Q: The target is a surface-adhesin protein E-like domain-containing protein from a Sphingomonadales bacterium.

Target sequence: MPLLLAISALISAPIAADPRWHRIAGDEYSVFYVEASTIRNEGGIRTAMTLTANAQPSDSGAYNIIVAVEYNCAAGSYRDMLFNYLDNDGNVLRKEEAQSGPAFRTPKPGSFNDLMMRFVCSGEGGTRVDEPLGDADSWFASH

Starting nanobody, numbered sequentially: QVQLQESGGGLVQPGGSLRLSCAASGTLSTIFVLGWYRQAPGKERELVASIFGDSATSYAESVEGRFTISRDNVKNTLYLQMNSLKPEDTAMYYCRDQGENSWGQGTQVTVSS

In silico complex, binder last:
Amino acid sequence: MPLLLAISALISAPIAADPRWHRIAGDEYSVFYVEASTIRNEGGIRTAMTLTANAQPSDSGAYNIIVAVEYNCAAGSYRDMLFNYLDNDGNVLRKEEAQSGPAFRTPKPGSFNDLMMRFVCSGEGGTRVDEPLGDADSWFASH
Amino acid sequence: QVQLQESGGGLVQPGGSLRLSCAASGTLSTIFVLGWYRQAPGKERELVASIFGDSATSYAESVEGRFTISRDNVKNTLYLQMNSLKPEDTAMYYCRDQGENSWGQGTQVTVSS
Repeated sequence: MPLLLAISALISAPIAADPRWHRIAGDEYSVFYVEASTIRNEGGIRTAMTLTANAQPSDSGAYNIIVAVEYNCAAGSYRDMLFNYLDNDGNVLRKEEAQSGPAFRTPKPGSFNDLMMRFVCSGEGGTRVDEPLGDADSWFASH
Repeated sequence: QVQLQESGGGLVQPGGSLRLSCAASGTLSTIFVLGWYRQAPGKERELVASIFGDSATSYAESVEGRFTISRDNVKNTLYLQMNSLKPEDTAMYYCRDQGENSWGQGTQVTVSS
């Protein structure tokens, strides 16, 4: 429930009633998710809502960040647009726009950025999960 | 592919300051953690400061109040300002871009009385 509210605060489009979270990748410090029902394709650009869950909070108590990301799937590049910083329960602590007017960036093949893009653009990879914050807790306990 | 290169290490007296730089050959990741790590002889590598998004920072307890991480997206550079240095801060310092799975080569910081 809190994650749907956090996503709604970032976008004006309707959110699907049945969210489709997928874990894409992770390590001992962070794990990364895409909400597949938020993927929109407009003019060759796909937008998606992503979530990064961190093992440790920031100094302000943020464990998680939801990011609206634009993917240029034809060019193989991405850019981050908007950020919601969340506590460990999924409540929004702070919102932020990218400060530098974002340029698209080409990720290194095989990197976490690349794996996220391959999922959004081609449906490659990812593991369906019920709820990403709980999934992240289990991930860190066993990784 | 992003390459990282640290600079700014050196020998400094206790109480001194150093500023480490991590120059990237391309755009640094935004949605993943950027971090400074250190490894002293005989110890495990530890995360000492991190930043994700534009401004969500975190610090190890041993350096809080003394170290400041920042990024410059125009220069594609990550910084670590280290103040009030102690002998315990002696280590090889590494930067990492988690999203690109990239590490620098390291820069030595030695705090010696």

A: Every structure, gain, loss and neutral effect here is computed rather than measured.

Q: Binder Ala56, in CDR2, rests against target Tyr85. Characterise the effect of A56S.

A: Predicted binding improves greatly, and this mutant becomes the parent sequence. Ser56 only grazes target Ser58 and Asp59, too little to explain the gain. The whole nanobody shifts, bringing its Phe32 against target Ile65 and Val67, so the benefit may lie in the new pose.

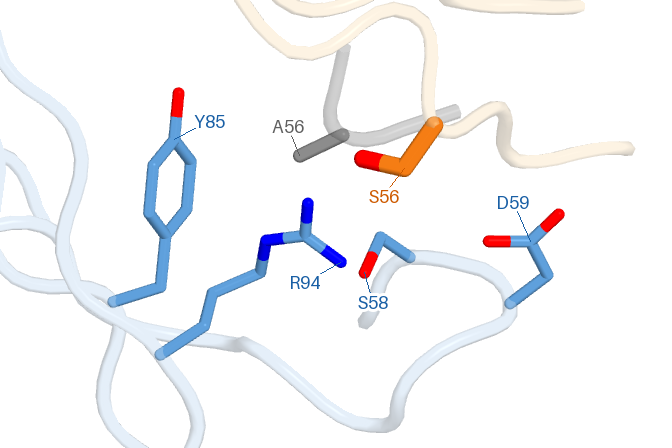
A56S near target Ser58, Asp59, Tyr85 and Arg94, with the old side chain gray, the new one orange and target residues blue. Only one of the repeated predictions is pictured each time, with dashes for its possible hydrogen bonds; the text goes by what most predictions agree on, which may be fewer bonds.

Q: Binder Leu28 and Val33, in CDR1, make no lasting target contact. Summarise the consequence of L28I+V33I.

A: Binding is predicted to be enhanced, and both changes enter the parent sequence. Ile28 still makes no lasting contact, while Ile33 brushes target Thr52 and Asn54. Binder Gln98 and Glu100 gain hydrogen bonds to target Ser30 and Tyr78 respectively, though other contacts are lost. Neither change can be credited alone.

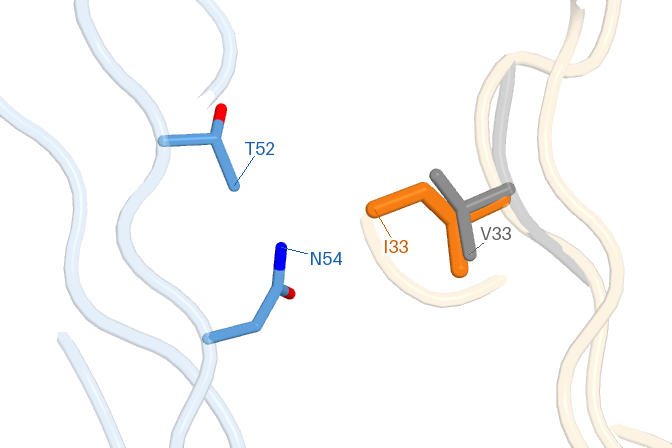
V33I beside target Thr52 and Asn54.

Q: Binder Arg96, in CDR3, forms a salt bridge with target Asp27. Does R96W tend to improve or spoil binding?

A: It is predicted to spoil it badly. Trp96 only skims target Ser30, and the salt bridge disappears, as does the bond from binder Glu100 to target Tyr78. The bulky, rigid ring probably fits poorly here and disturbs its neighbours.

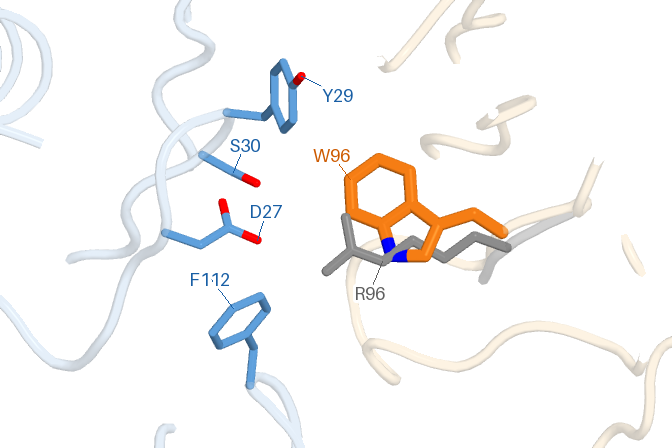
R96W with target Asp27, Tyr29, Ser30 and Phe112.

Q: Binder Phe32 lies against target Thr52, Ile65, Val67 and Phe83. What is the effect of F32L?

A: Computed binding improves, and Leu32 joins the parent sequence. It touches just Ile65 and Phe83, while binder Gln98 gains a hydrogen bond to target Asp27. A smaller aliphatic side chain may suit this hydrophobic patch by letting the surrounding loops settle.

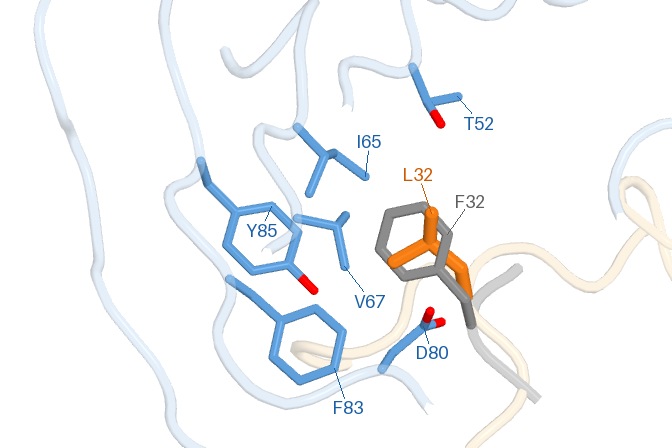
F32L among target Thr52, Ile65, Val67 and Phe83.

Q: Binder Ser56 now hydrogen-bonds to target Ser58, and binder Asp97 pairs with target Arg105. Summarise the consequence of S56P+D97Y.

A: Predicted binding is sharply reduced, and the parent sequence stays. No reliable pose emerges, so the new contacts are unknown. Proline may strain CDR2, and tyrosine removes the charge facing Arg105, but either change could be responsible.

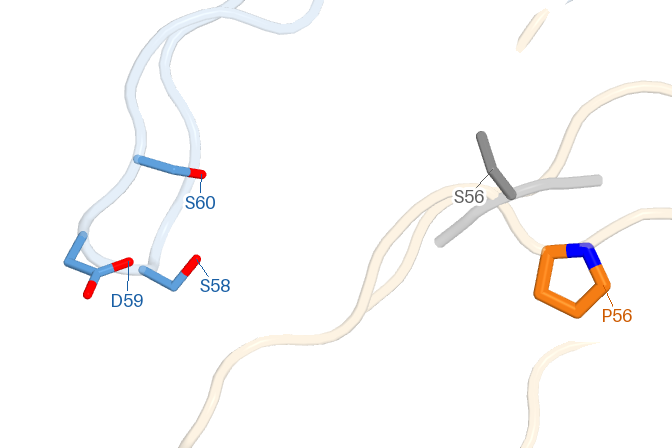
S56P near target Ser58, Asp59 and Ser60.

Q: Binder Phe52, in CDR2, meets target Asn54 and Ser58, and Arg96 still pairs with target Asp27. Does F52Y+R96T help or hurt?

A: It seems to do neither in the predictions, so neither change is kept. Tyr52 retains both contacts and adds target Ile65, while Thr96 has no stable partner. Unless Tyr52 is compensating, the salt bridge is dispensable, which suggests that bulk was tryptophan's main problem.

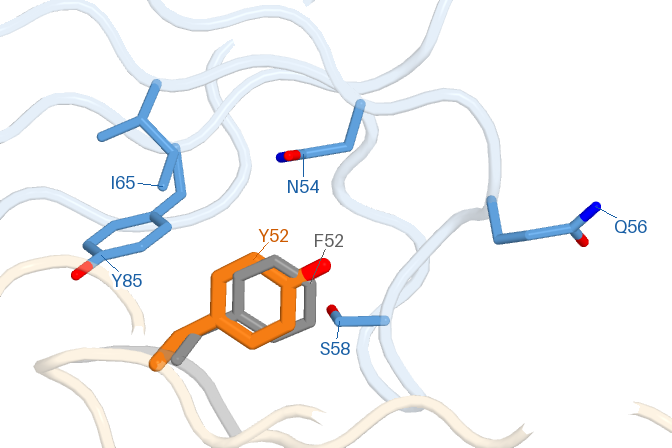
F52Y with target Asn54, Ser58 and Ile65.

Q: Characterise S56L, which replaces the binder hydroxyl bonded to target Ser58.

A: Predicted binding is essentially unaltered, so Ser56 stays. Leu56 leans on target Tyr85 and Arg94, while binder Asp54 loses its contacts with both. The new packing may simply offset what is lost.

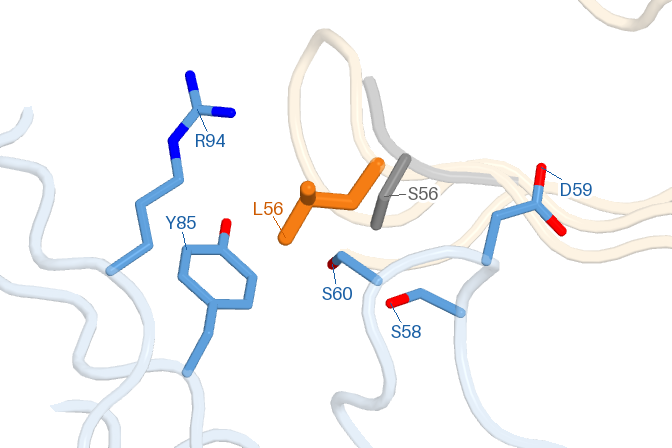
S56L with target Ser58, Tyr85 and Arg94.

Q: Binder Thr57, in CDR2, hydrogen-bonds to target Asp59 through both backbone and side chain. Summarise the consequence of T57N.

A: Binding is expected to stay about the same, and the change is dropped. Asn57 loses the side-chain bond but keeps the backbone bonds, which are probably the ones that matter.

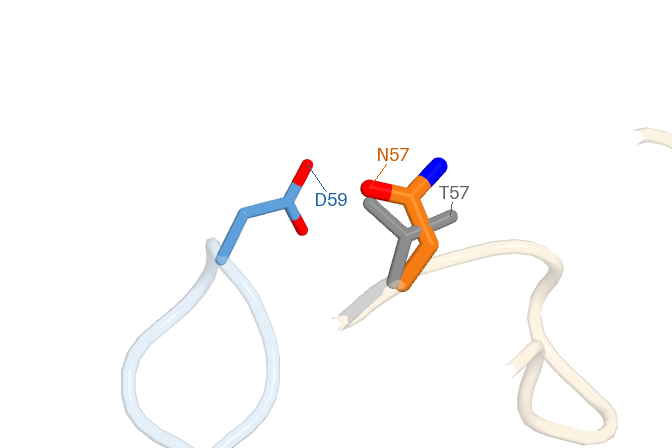
T57N beside target Asp59.

Q: Does T57I, which removes that threonine's hydroxyl facing target Asp59, improve or spoil binding?

A: Neither, by prediction, so Thr57 remains. Ile57 makes the same backbone bonds, with some reshuffling of contacts elsewhere. That a nonpolar side chain serves equally well supports the idea that this position works through its main chain.

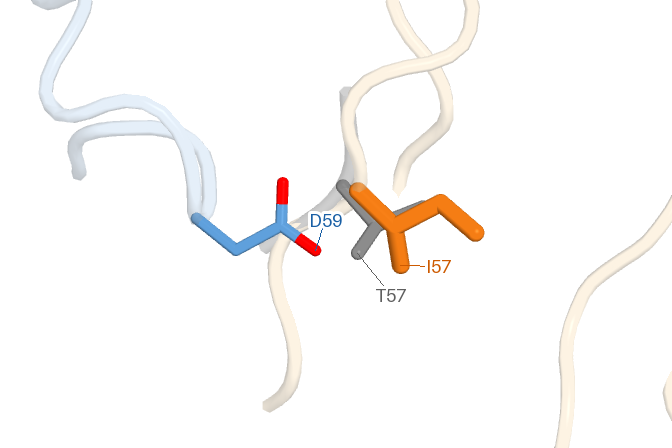
T57I beside target Asp59.

Q: The binder's Ser58, also in CDR2, hydrogen-bonds to the backbone of target Pro57. Characterise S58D.

A: Predicted binding suffers, and serine is retained. Asp58 touches Pro57 but loses the bond. A charged carboxylate cannot donate a hydrogen to a backbone carbonyl as a hydroxyl can, and nearby target Asp59 may also repel it.

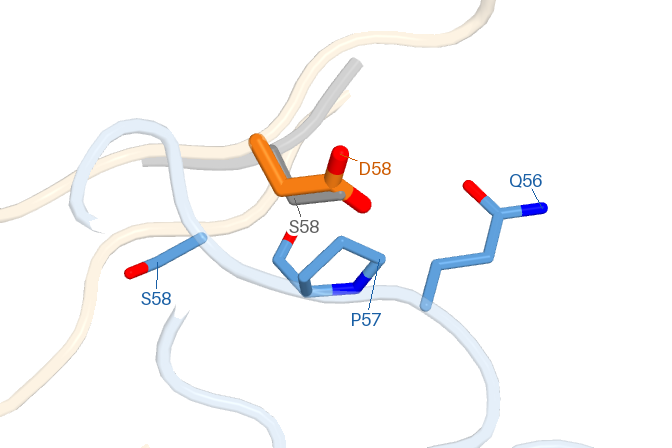
S58D with target Gln56, Pro57 and Ser58.

Q: Binder Ser102, in CDR3, has only glancing contact with target Lys108. Summarise the consequence of S102T.

A: Modelled binding is effectively unchanged, as is the parent sequence. Thr102 grazes Lys108 just as lightly, so the added methyl group apparently finds little to do at this edge.

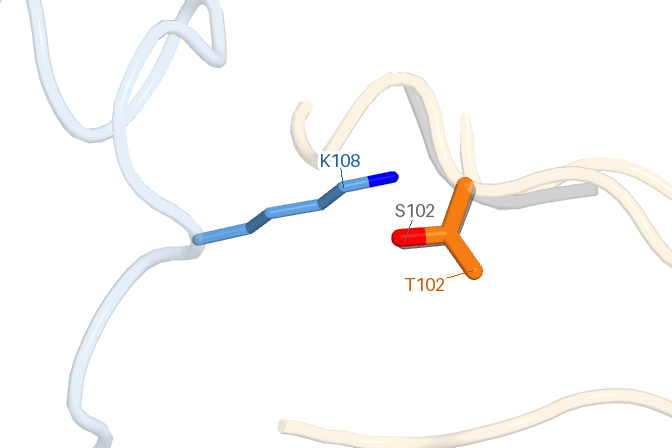
S102T near target Lys108.

Q: Binder Thr30, in CDR1, brushes target Asp80 and Arg105, and Gly53, in CDR2, brushes target Tyr85 and Glu96. Does T30N+G53V help or hurt?

A: It is predicted to do neither, and both changes are set aside. Asn30 remains peripheral, also skimming target Ala103. Val53 settles against target Phe83, but binder Asp54 loses its backbone bond to target Tyr85, so gain and loss may cancel.

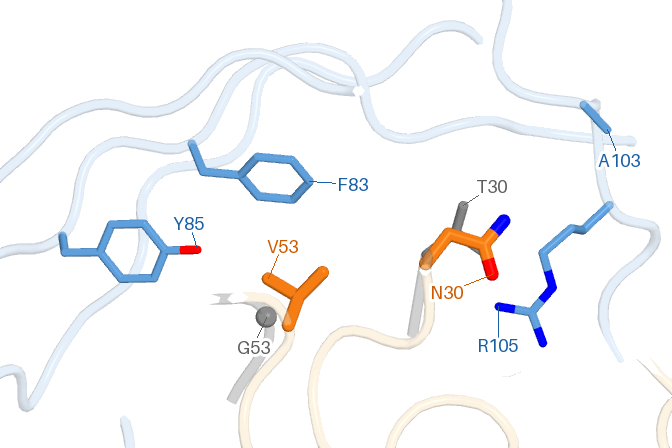
T30N+G53V with target Phe83, Tyr85, Ala103 and Arg105.

Q: Binder Glu100, in CDR3, lies against target Pro107 and Asn113, hydrogen-bonding to Asn113 and the Lys108 backbone. Characterise E100F.

A: Predicted binding suffers severely, so Glu100 stays. Phe100 makes only faint contact with target Ser111 and Phe112, and binder Gln98 and Gly99 each lose a hydrogen bond. The ring cannot replace the carboxylate's polar bonds, which probably help hold CDR3 in place.

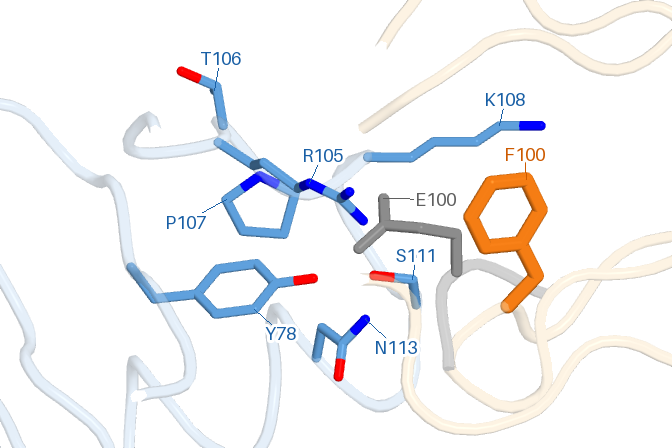
E100F with target Pro107, Lys108, Ser111 and Asn113.

Q: Binder Leu32 sits against target Ile65 and Phe83. Summarise the consequence of L32I.

A: Computed binding is about the same, and leucine is kept. Ile32 touches both residues and adds target Val67. The patch seems to accept either aliphatic shape, and an extra contact need not bring a gain.

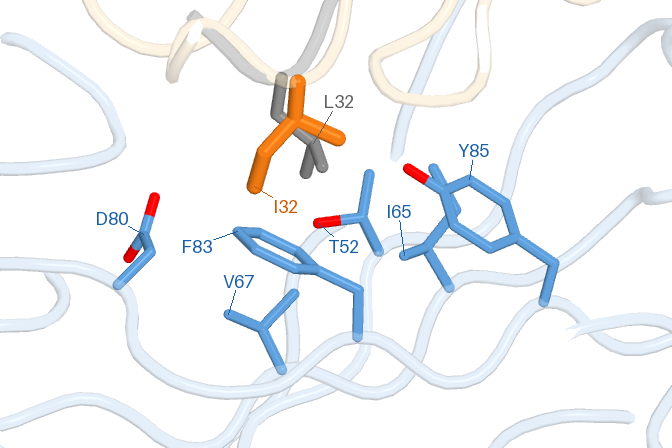
L32I among target Ile65, Val67 and Phe83.

Q: Binder Thr57 bonds to target Asp59, while the backbone of Gly99, in CDR3, bonds to target Phe112 and Asn113. Does T57S+G99Q improve or spoil binding?

A: The predictions suggest neither, so the parent sequence stands. Ser57 preserves the threonine's bonds. Gln99 keeps the backbone-to-backbone pairing, loses one other bond to Asn113, and rests against target Phe32 and Asn113. Both positions appear to rely mainly on their backbones.

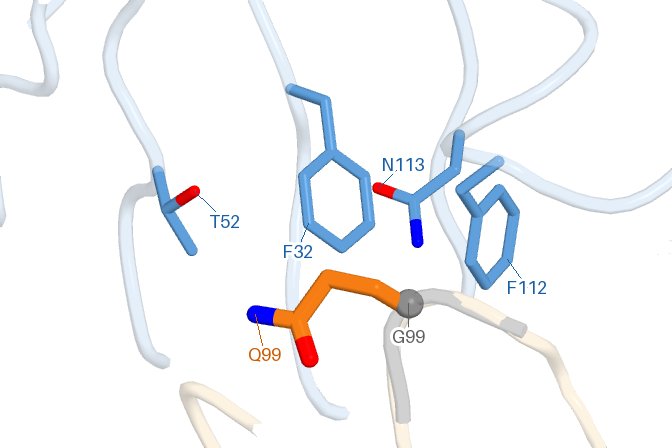
G99Q with target Phe32, Phe112 and Asn113.

Q: Characterise S56H, again replacing the binder serine that bonds to target Ser58.

A: Predicted binding is largely unaltered, and the change is not adopted. His56 lies against target Tyr63, while binder Asp54 loses hold of target Tyr85. As with leucine, other contacts seem able to stand in for the serine's hydrogen bond.

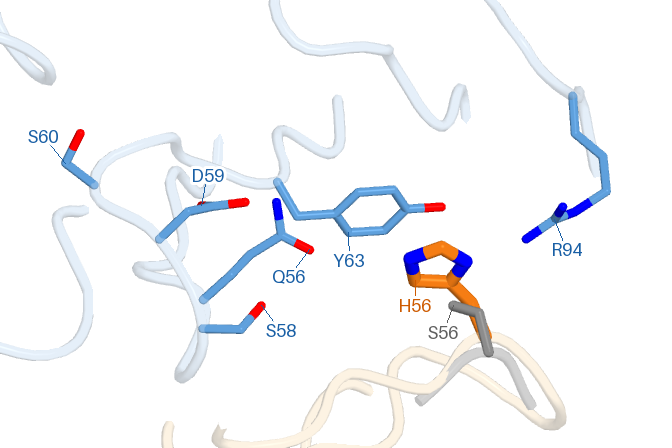
S56H with target Ser58, Asp59 and Tyr63.

Q: Binder Thr30 only skims target Asp80 and Arg105. Summarise the consequence of T30G.

A: Expected binding is about the same, so Thr30 remains. Gly30 grazes the same residues, although binder Gln98 loses its bond to target Asp27. The threonine side chain probably contributes little in this pose.

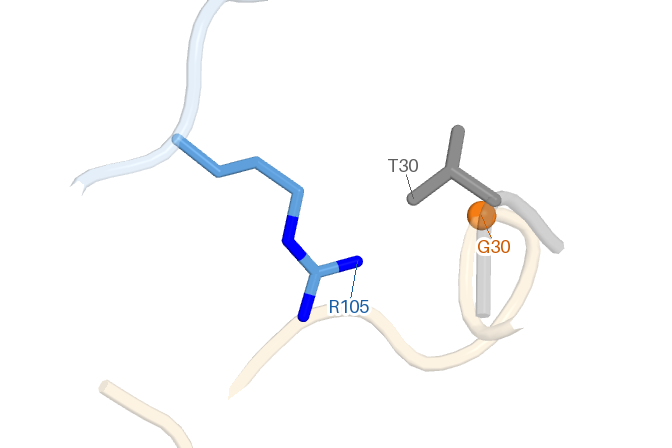
T30G near target Arg105.

Q: Which design is best overall?

A: The mutant carrying L28I+F32L+V33I+A56S, which is predicted to bind far better than the start, with a confidently modelled interface.

Final sequence: QVQLQESGGGLVQPGGSLRLSCAASGTISTILILGWYRQAPGKERELVASIFGDSSTSYAESVEGRFTISRDNVKNTLYLQMNSLKPEDTAMYYCRDQGENSWGQGTQVTVSS

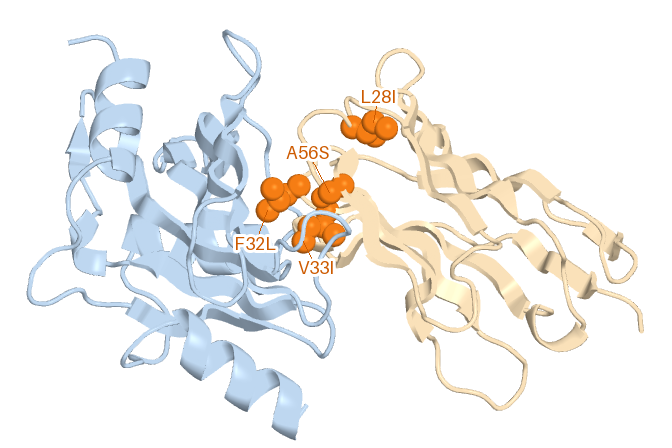
The final complex, with the target pale blue, the binder pale orange and side chains that differ from the start as orange spheres.

Q: What does this target want from a binder?

A: The predictions favor a hydrophobic contact flanked by polar ones. In CDR1, leucine or isoleucine at 32 suits target Ile65 and Phe83, and the isoleucines at 28 and 33 are supported only as a pair.

In CDR2, they favor a hydrogen-bond donor such as Ser58 facing the backbone of target Pro57. Serine beats alanine at 56, with leucine and histidine doing about as well as serine. Position 57 grips target Asp59 through its backbone and accepts varied side chains.

In CDR3, they favor Glu100 against target Lys108 and Asn113, with the backbone at 99 paired to target Phe112 and Asn113. Binder Arg96 and Asp97 meet target Asp27 and Arg105 respectively, though neither salt bridge is shown to be essential. Framework Tyr37 and Leu47 rest on target Tyr29 but are untested, and binder positions 30 and 102 appear tolerant.

The predictions argue against tryptophan at 96, phenylalanine at 100, aspartate at 58, and the combination of proline at 56 with tyrosine at 97.